# A nanobody on a PepSY domain: reading the interface residue by residue

## The two chains and the site

The target was a PepSY domain-containing protein from *Hyphomicrobium*; the binder was a 120-residue nanobody. Residues are numbered sequentially along each chain as shown, not by an antibody scheme.

Target sequence: MHRLHRRCTFAAALFAMLAGGFAHADDVGPETAKRLLSEGRIKPLSEILDAVRSQVAGEMLEVELELEKTGYVYELKLLRPDGKVQEIEADAASGKILKIEDDD

Starting nanobody: QVQLQESGGGLVQAGGSLRLSCAASGSTFGIYLMGWYRQAPGKQRELVAAISDSGTAYYANSVKGRFTISRDNAANTVYLQMNSLKPEDTAVYYCNVYKLESTLFVEKYWGQGTQVTVSS

The predicted pose of the binder on its target:
């Protein structure tokens, strides 16, 4: 057997996620994100970044689109000039910045 | 689609210097940030330095004043000059790049890593 210490931990987590719904780990895939954009249900990332950069300087390290209880949310991580990472959430439909936090 | 080739790691005494380089090849259009992360045994991978396509440099506080990042945009190559090395700089150093796929997605690419060992 090839999985000595990489035992059933992933399998158990997968099983628990199905029971617990989609609140945390459900990144919206690329094709769904493109469809939502074409339907006008989310704003383009460029518009979100314009709003964010009026408040935070930096380079984008990560972007995720997620479905949360309140709707679609962009989750961004930006590298600030001081070398720290800024974590940002924005409502994808309205473009409104919901949260700005230090990730470090 | 993007391949990263690192070089320049090795063993050096404390106080010494090393220069890392990393060349990107393949589908390199859209690379907007190049940089270096490092990972010591038992620790999380951490940012060391990054440099944007416009030449703006970003540094972790632990390396400011000792390390200098630079890039050659025509060659898609990033360099890290590491001076005044300390034993705590010992780690595997990973080159990485960030590429904008579209207005919706960031792709990240990583090198295989190069060992830097600083002996006391």
């Amino acid at each position: 057997m090839h999985r000595l210490h990489r035992r059933c931990t992933f399998a158990a987590a997968l099983f628990a996620m199905l029971a617990g719904g989609f609140a945390h780990a459900d990144d919206v895939g690329p094709e769904t994100a493109k469809r939502l954009l074409s339907e006008g249900r989310i704003k383009p990332l460029s518009e979100i970044l314009d709003a964010v950069r009026s408040q935070v300087a930096g380079e984008m390290l990560e972007v995720e689109l997620e479905l949360e209880k309140t709707g679609y949310v962009y989750e961004l991580k930006l590298l600030r000039p001081d070398g720290k990472v800024q974590e940002i959430e924005a409502d994808a439909a309205s473009g409104k910045i919901l949260k700005i936090e230090d990730d470090d | 689609q993007v391949q990263l080739q690192e070089s320049g790691g090795g063993l050096v005494q404390a106080g010494g210097s090393l220069r890392l380089s990393c060349a990107a090849s393949g589908s390199t259009f859209g690379i907007y940030l190049m940089g270096w992360y490092r990972q010591a045994p038992g620790k999380q991978r951490e940012l060391v330095a990054a440099i944007s396509d416009s030449g703006t440099a970003y540094y972790a506080n632990s390396v400011k004043g000792r390390f200098t990042i630079s890039r050659d945009n025509a060659a898609n190559t990033v360099y890290l000059q590491m001076n005044s090395l300390k034993p705590e700089d010992t780690a595997v150093y990973y080159c990485n790049v960030y590429k904008l796929e579209s207005t919706l997605f960031v792709e990240k690419y990583w090198g295989q890593g190069t060992q830097v060992t600083v002996s006391s």

Everything here, structures and outcomes alike, was computed by a structure prediction model, and no experiment has checked it.

The site had two faces. On one, the target's helices presented Ala33, Lys34 and Leu37, a mostly hydrophobic patch with one positive charge. On the other, its strands presented Glu59, Met60, Leu61, Glu62 and Val63, with Leu79 and Arg80 nearby. In the starting nanobody, CDR3 reached both: Leu104 and Phe105 lay against the helical side, while Tyr98, Val106 and Lys108 met the strands, Lys108 through a salt bridge with the target's Glu62. Tyr32 and Leu33 of CDR1, and Ser52 and Tyr58 of CDR2, also sat over the strands.

Each design below changed one residue of the running best, which at first was the starting nanobody.

## CDR3 against the helices

The first design made the swap phenylalanine 105 to asparagine. It ranked about level with the running best, which stayed as it was. Phe105 had rested on the target's Pro30 and Lys34; Asn105 only grazed Leu45 and Val63. Losing a large aromatic ring at so little predicted cost suggests that its contacts there were worth little.

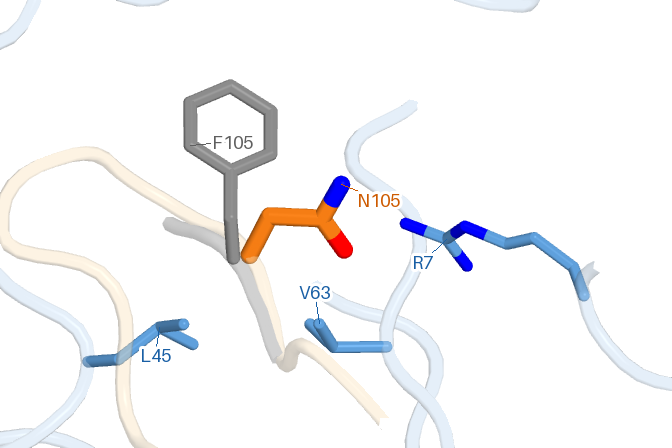
Close-up of phenylalanine 105 to asparagine, with the old side chain in gray, the new one in orange and the target's Arg7, Leu45 and Val63 in blue. In every panel, a dashed line is a polar contact in that particular model; the discussion ignores those that don't recur across predictions.

Next door, the swap was leucine 104 to glycine. The modelled interface deteriorated, and the running best was kept. Leu104 had nestled against the target's Ala33, Lys34 and Leu37. The model gave no reliable placement for the variant, so its new contacts cannot be read. Glycine has no side chain to cover that hydrophobic patch, which is the likely reason for the loss.

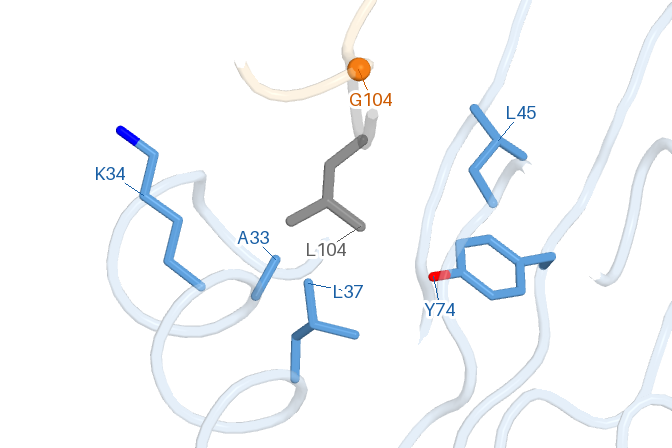
Close-up of leucine 104 to glycine, with the target's Ala33, Lys34, Leu37, Leu45 and Tyr74.

## CDR2 and CDR3 over the strands

In CDR2, the swap was serine 52 to phenylalanine. Predicted affinity was essentially unchanged, so the running best stood. Ser52 had touched the target's Glu59; Phe52 covered both Glu59 and Leu79. The binder also shifted. The Tyr32 side chain moved its hydrogen bond from the backbone of Met60 to that of Leu61, and Ser54 gained a hydrogen bond to Glu59, but Leu33 lost its contact with Glu59 and Leu47 lost Leu79. The gains and losses probably offset one another.

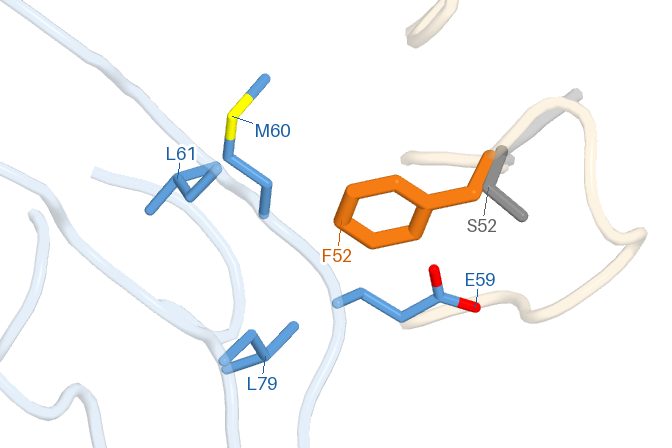
Close-up of serine 52 to phenylalanine, with the target's Glu59, Met60, Leu61 and Leu79.

Position 106, in CDR3, was then changed from valine to arginine. This design ranked lower and was not carried forward. Val106 had sat against the target's Met60 and Val63. Arg106 kept Met60, formed a salt bridge with Glu62 and a hydrogen bond to the backbone of Leu61, but gave up Val63. On paper that is a richer set of contacts. The inference is that a charged side chain suits this hydrophobic spot poorly, and that the new polar contacts did not repay the cost.

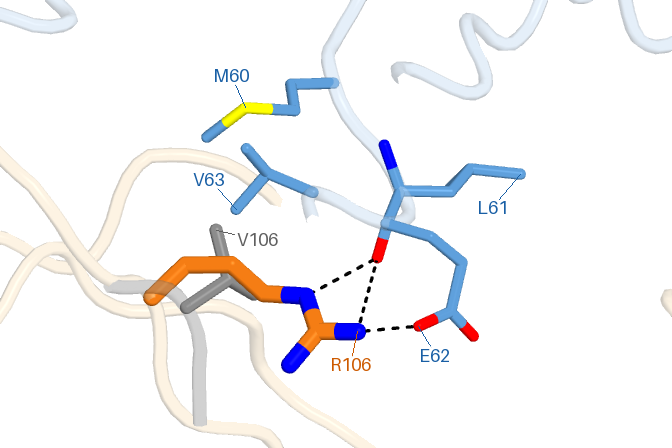
Close-up of valine 106 to arginine, with the target's Met60, Leu61, Glu62 and Val63.

## Position 103, near Leu37 and Leu45

The following design carried the swap threonine 103 to proline. The modelled interface improved, and this became the running best. Thr103 had made only glancing contact with the target's Leu37, Leu45 and Ser46. Pro103 settled against Leu37, and its backbone hydrogen-bonded with the backbone of Leu45. That pairing of side-chain and backbone contact is a plausible source of the gain.

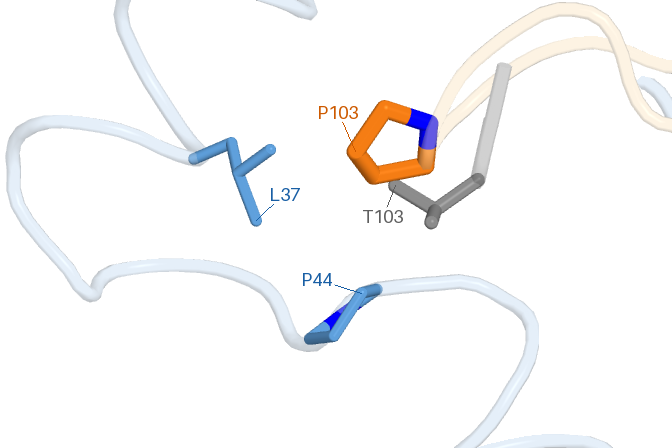
Close-up of threonine 103 to proline, with the target's Leu37 and Pro44.

## Tyr58 and position 106 on the strand side

With Pro103 in place, the swap was tyrosine 58 to leucine. The modelled interaction became far weaker, and the running best was retained. Tyr58 had hydrogen-bonded to the target's Glu59 and lain across Glu59, Leu79, Arg80 and Pro81. Leu58 still met the last three but lost Glu59 altogether. The binder shifted too: Leu104 gained Tyr74 while Val106 lost Val63. Leucine's side chain cannot hydrogen-bond and has no aromatic ring, and either lack may have contributed.

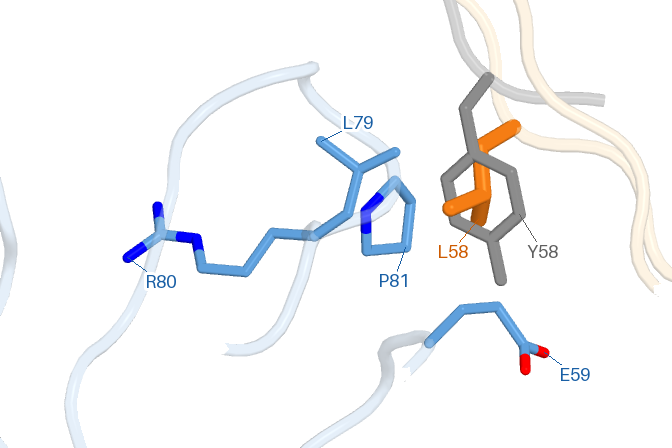
Close-up of tyrosine 58 to leucine, with the target's Glu59, Leu79, Arg80 and Pro81.

Position 106 came up again, this time as valine 106 to leucine. Predicted affinity was higher, and the design became the running best. Both side chains touched the target's Met60 and Val63, so the contacts at this position look the same by name. Elsewhere, the binder's Leu100 gained contact with Leu45. Leucine is larger than valine and may simply cover more of the hydrophobic surface.

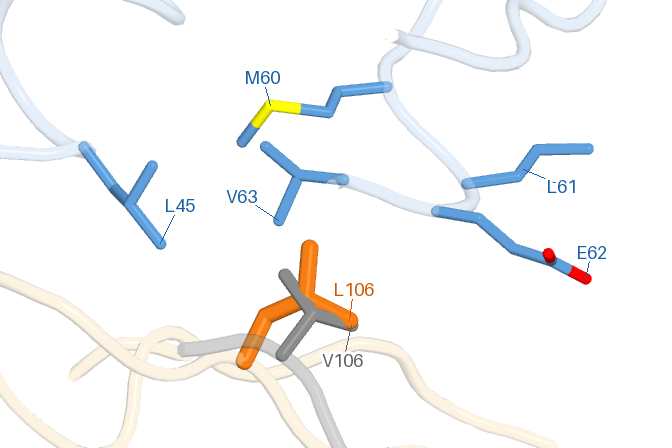
Close-up of valine 106 to leucine, with the target's Leu45, Met60, Leu61, Glu62 and Val63.

## Position 100, at Leu45 and Ser46

Farther back in CDR3, the swap was leucine 100 to aspartate. The design ranked far lower, and the running best did not change. Leu100 had rested on the target's Leu45 and Ser46, whereas Asp100 held no lasting contact with the target. The binder moved: Phe105 picked up Pro30, but Tyr32 lost Leu49, Pro103 lost Leu37, and the salt bridge between the binder's Asp53 and the target's Arg53 broke. A negative charge is a poor partner for Leu45, which may be what unsettled the loop.

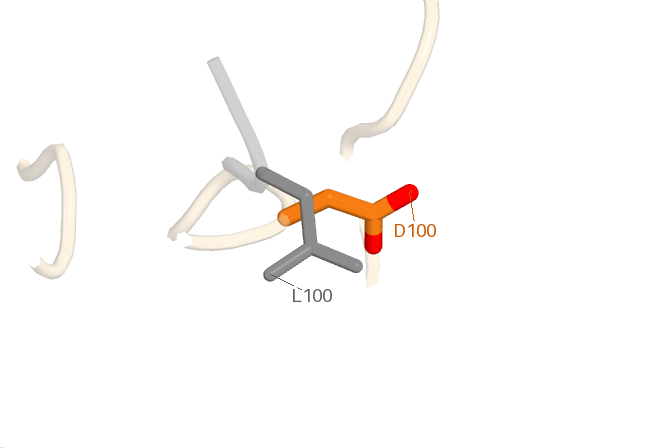
Close-up of leucine 100 to aspartate; no target residue is close enough to be drawn.

## The strand face around Glu59 and Met60

Position 106 was next changed from leucine to glutamate. The modelled interface deteriorated severely, and the design was set aside. Leu106 had covered the target's Met60 and Val63; for Glu106 the model offered no dependable position. As with arginine earlier, a charge was probably unwelcome on this hydrophobic patch.

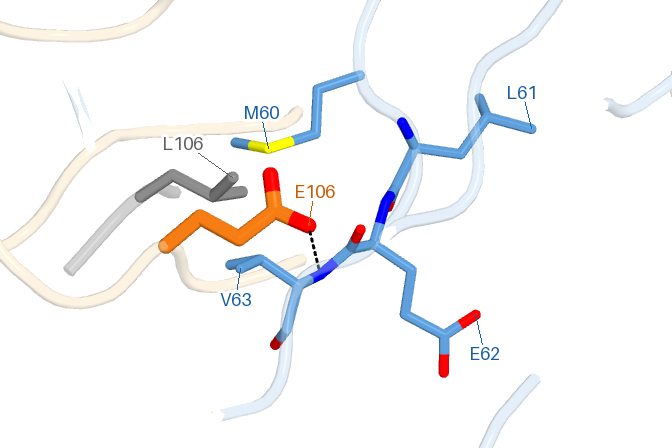
Close-up of leucine 106 to glutamate, with the target's Met60, Leu61, Glu62 and Val63.

Tyrosine 58 to leucine was then repeated, now with Leu106 present. Predicted affinity was again much lower, and the running best remained. This time Leu58 kept contact with all four of the target's Glu59, Leu79, Arg80 and Pro81, but the hydrogen bond to Glu59 was gone. In a shifted pose, Tyr32 gained hydrogen bonds to Arg53 and Glu59, while its contact with Leu49, the Asp53–Arg53 salt bridge and Leu100's hold on Leu45 were lost. With the packing partners preserved, the missing hydrogen bond and ring look more important than the number of neighbors.

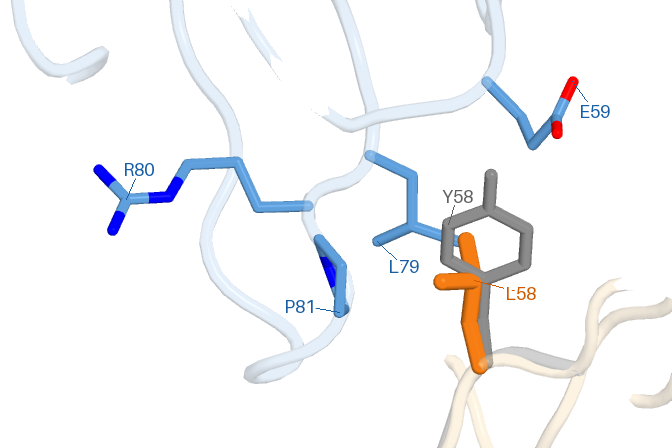
Close-up of tyrosine 58 to leucine in the later background, with the target's Glu59, Leu79, Arg80 and Pro81.

In CDR1, the swap was leucine 33 to valine. The modelled interaction was far weaker, so the running best stayed. Leu33 had lain against the target's Glu59, and Val33 could not be placed with confidence. Valine is smaller, but a single contact with Glu59 does not explain so large a drop.

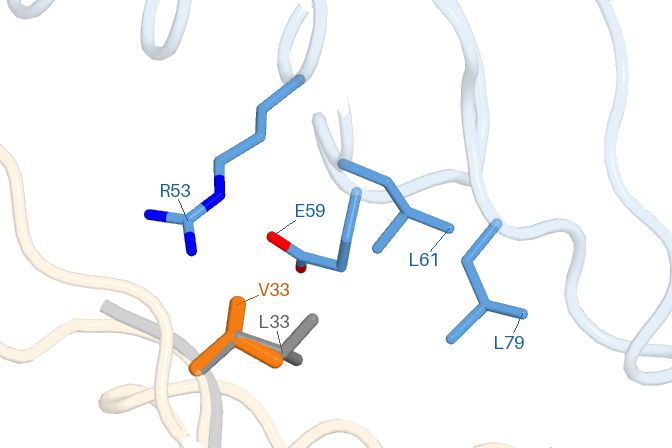
Close-up of leucine 33 to valine, with the target's Arg53, Glu59, Leu61 and Leu79.

## The tip of CDR3

Back at position 105, the swap was phenylalanine to histidine. The design ranked higher and became the running best. By this stage Phe105 merely brushed the target's Leu45, and His105 did the same. The contacts therefore offer no explanation for the improvement.

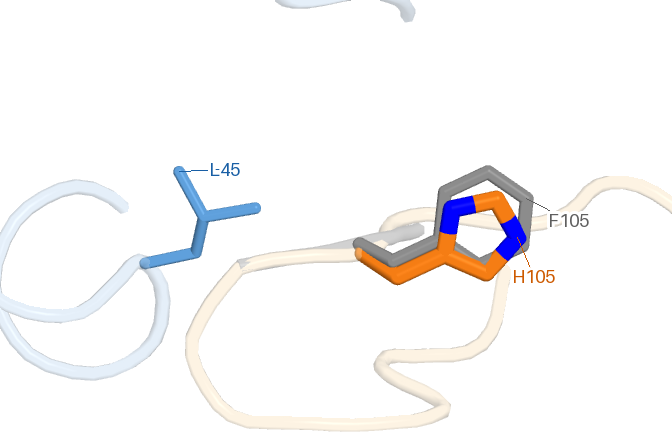
Close-up of phenylalanine 105 to histidine, with the target's Leu45.

At position 103, proline was exchanged for isoleucine. The modelled interface became much worse, and Pro103 was retained. Ile103 touched the target's Ala33 as well as Leu37, but the backbone hydrogen bond with Leu45 disappeared. Leu104 gained Leu65 and Tyr74, while Tyr32 lost both Leu49 and its backbone hydrogen bond to Arg53, and the Asp53–Arg53 salt bridge was lost. More hydrophobic contact at 103 evidently did not compensate; losing the backbone bond may be part of the reason.

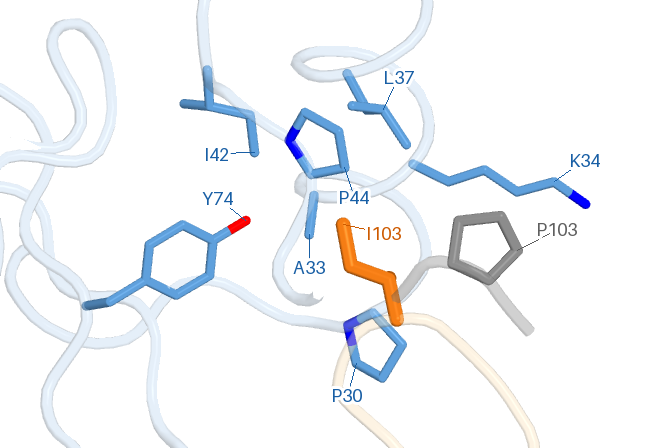
Close-up of proline 103 to isoleucine, with the target's Pro30, Ala33, Lys34, Leu37, Ile42, Pro44 and Tyr74.

## The tyrosines of CDR1 and CDR2

Tyrosine 58 to leucine was tested once more, now alongside His105. It ranked far lower, as before, and Tyr58 stayed. The tyrosine had kept its hydrogen bond to the target's Glu59 and its contacts with Glu59, Leu79, Arg80 and Pro81; Leu58 had no trustworthy placement. The same inference holds: leucine cannot replace the tyrosine's polar group and ring.

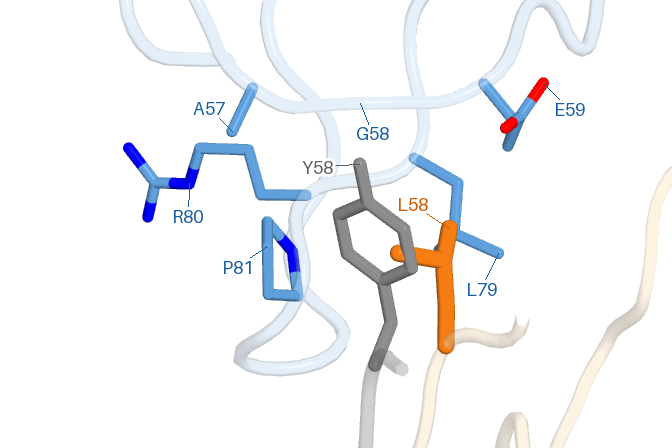
Close-up of tyrosine 58 to leucine with His105 present, and the target's Ala57, Gly58, Glu59, Leu79, Arg80 and Pro81.

The other tyrosine was changed next: tyrosine 32 to methionine. Predicted affinity fell sharply, and the running best was unchanged. Tyr32 had touched the target's Leu49 and Met60, hydrogen-bonded through its side chain to the backbone of Met60, and through its own backbone to Arg53. The model could not settle Met32 reliably. Methionine lacks a hydroxyl group, so the side-chain hydrogen bond would be expected to go.

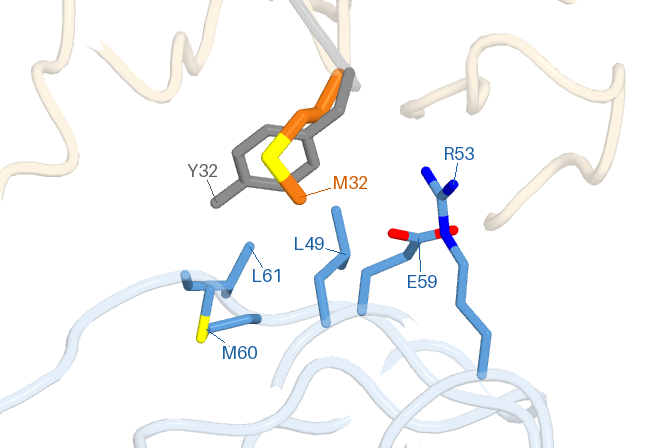
Close-up of tyrosine 32 to methionine, with the target's Leu49, Arg53, Glu59, Met60 and Leu61.

## Leu104 and Leu106, between helices and strands

The swap leucine 104 to aspartate followed. The modelled interaction weakened greatly, and Leu104 was kept. Asp104 hydrogen-bonded to the backbone of the target's Lys34 and still met Leu37, but lost Ala33. Ser52 gained Glu59, whereas Tyr32 lost Leu49 and its backbone bond to Arg53, and the Asp53–Arg53 salt bridge broke. A charged side chain probably fits poorly against Ala33 and Leu37, even with a new hydrogen bond.

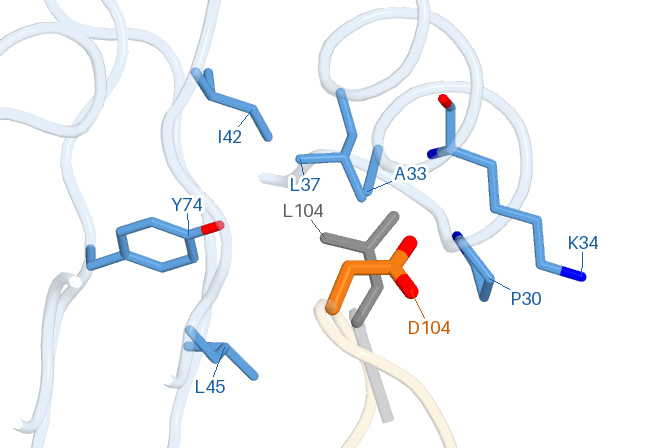
Close-up of leucine 104 to aspartate, with the target's Pro30, Ala33, Lys34, Leu37, Ile42, Leu45 and Tyr74.

Leucine 106 to arginine returned to a residue seen earlier, in a new background. The design ranked far lower and was dropped. Leu106 had covered Met60 and Val63 of the target; Arg106 had no dependable pose, so no salt bridge can be claimed for it here. Once more, charge seems ill suited to this spot.

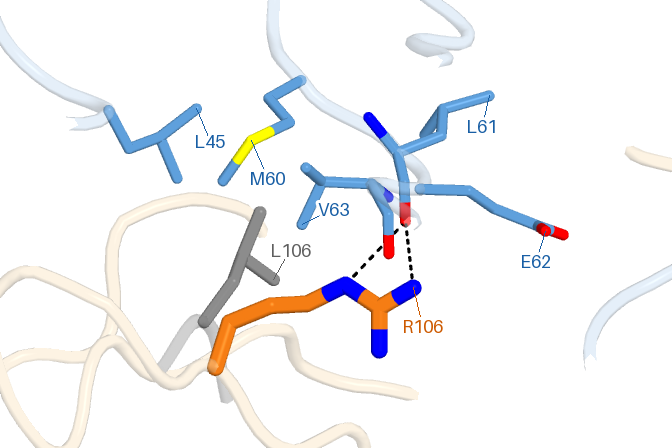
Close-up of leucine 106 to arginine, with the target's Leu45, Met60, Leu61, Glu62 and Val63.

Position 104 was then changed from leucine to valine. The modelled interface deteriorated, and the running best was kept. Val104 touched the same target residues as Leu104: Ala33, Lys34 and Leu37. Valine is smaller, so it may cover them less fully, although the contacts alone do not show this.

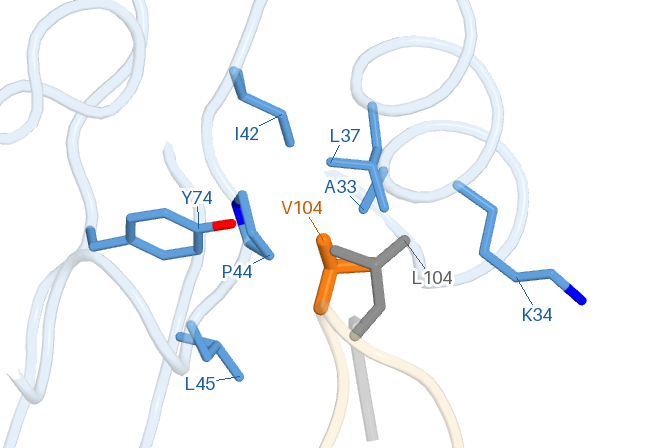
Close-up of leucine 104 to valine, with the target's Ala33, Lys34, Leu37, Ile42, Pro44, Leu45 and Tyr74.

## The final design and what the target wants

The overall best design carried three swaps relative to the starting nanobody: threonine 103 to proline, valine 106 to leucine and phenylalanine 105 to histidine. It ranked far higher than the start, with a confidently predicted interface.

Final nanobody: QVQLQESGGGLVQAGGSLRLSCAASGSTFGIYLMGWYRQAPGKQRELVAAISDSGTAYYANSVKGRFTISRDNAANTVYLQMNSLKPEDTAVYYCNVYKLESPLHLEKYWGQGTQVTVSS

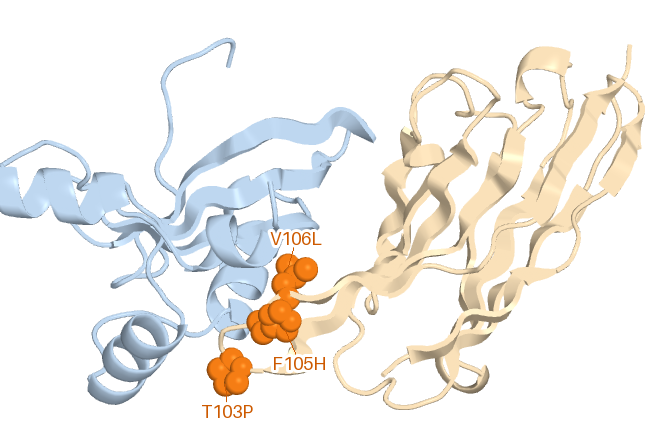
The whole final complex, with the target in pale blue, the binder in pale orange and the side chains that differ from the start as orange spheres.

For this target, the predictions favor a hydrophobic CDR3 that bridges helices and strands. Position 104 wants leucine against Ala33, Lys34 and Leu37: glycine, valine and aspartate all ranked lower. Position 106 wants an uncharged, hydrophobic side chain over Met60 and Val63, with leucine preferred to valine; arginine and glutamate both lost ground, even though Glu62 lies close by. Position 100 favors leucine near Leu45, though only aspartate was tried against it.

Position 103 favors proline over both threonine and isoleucine, so hydrophobic character alone is not enough there; the backbone hydrogen bond with Leu45 seems worth preserving. Position 105 is more tolerant: asparagine matched phenylalanine, and histidine ranked higher for reasons the contacts do not reveal.

On the strand side, the predictions favor tyrosine at 58, able to hydrogen-bond to Glu59 while covering Leu79, Arg80 and Pro81. They also favor tyrosine at 32 and leucine at 33, each judged against a single alternative. Position 52 accepted serine or phenylalanine about equally. The salt bridges from the binder's Lys108 to Glu62 and from its Asp53 to Arg53 are part of the final model, but neither residue was itself varied, so their worth remains open.

What to avoid is clearest in CDR3: charged side chains at 100, 104 and 106, where the target is largely hydrophobic. A new salt bridge or hydrogen bond there did not make up for a poor fit.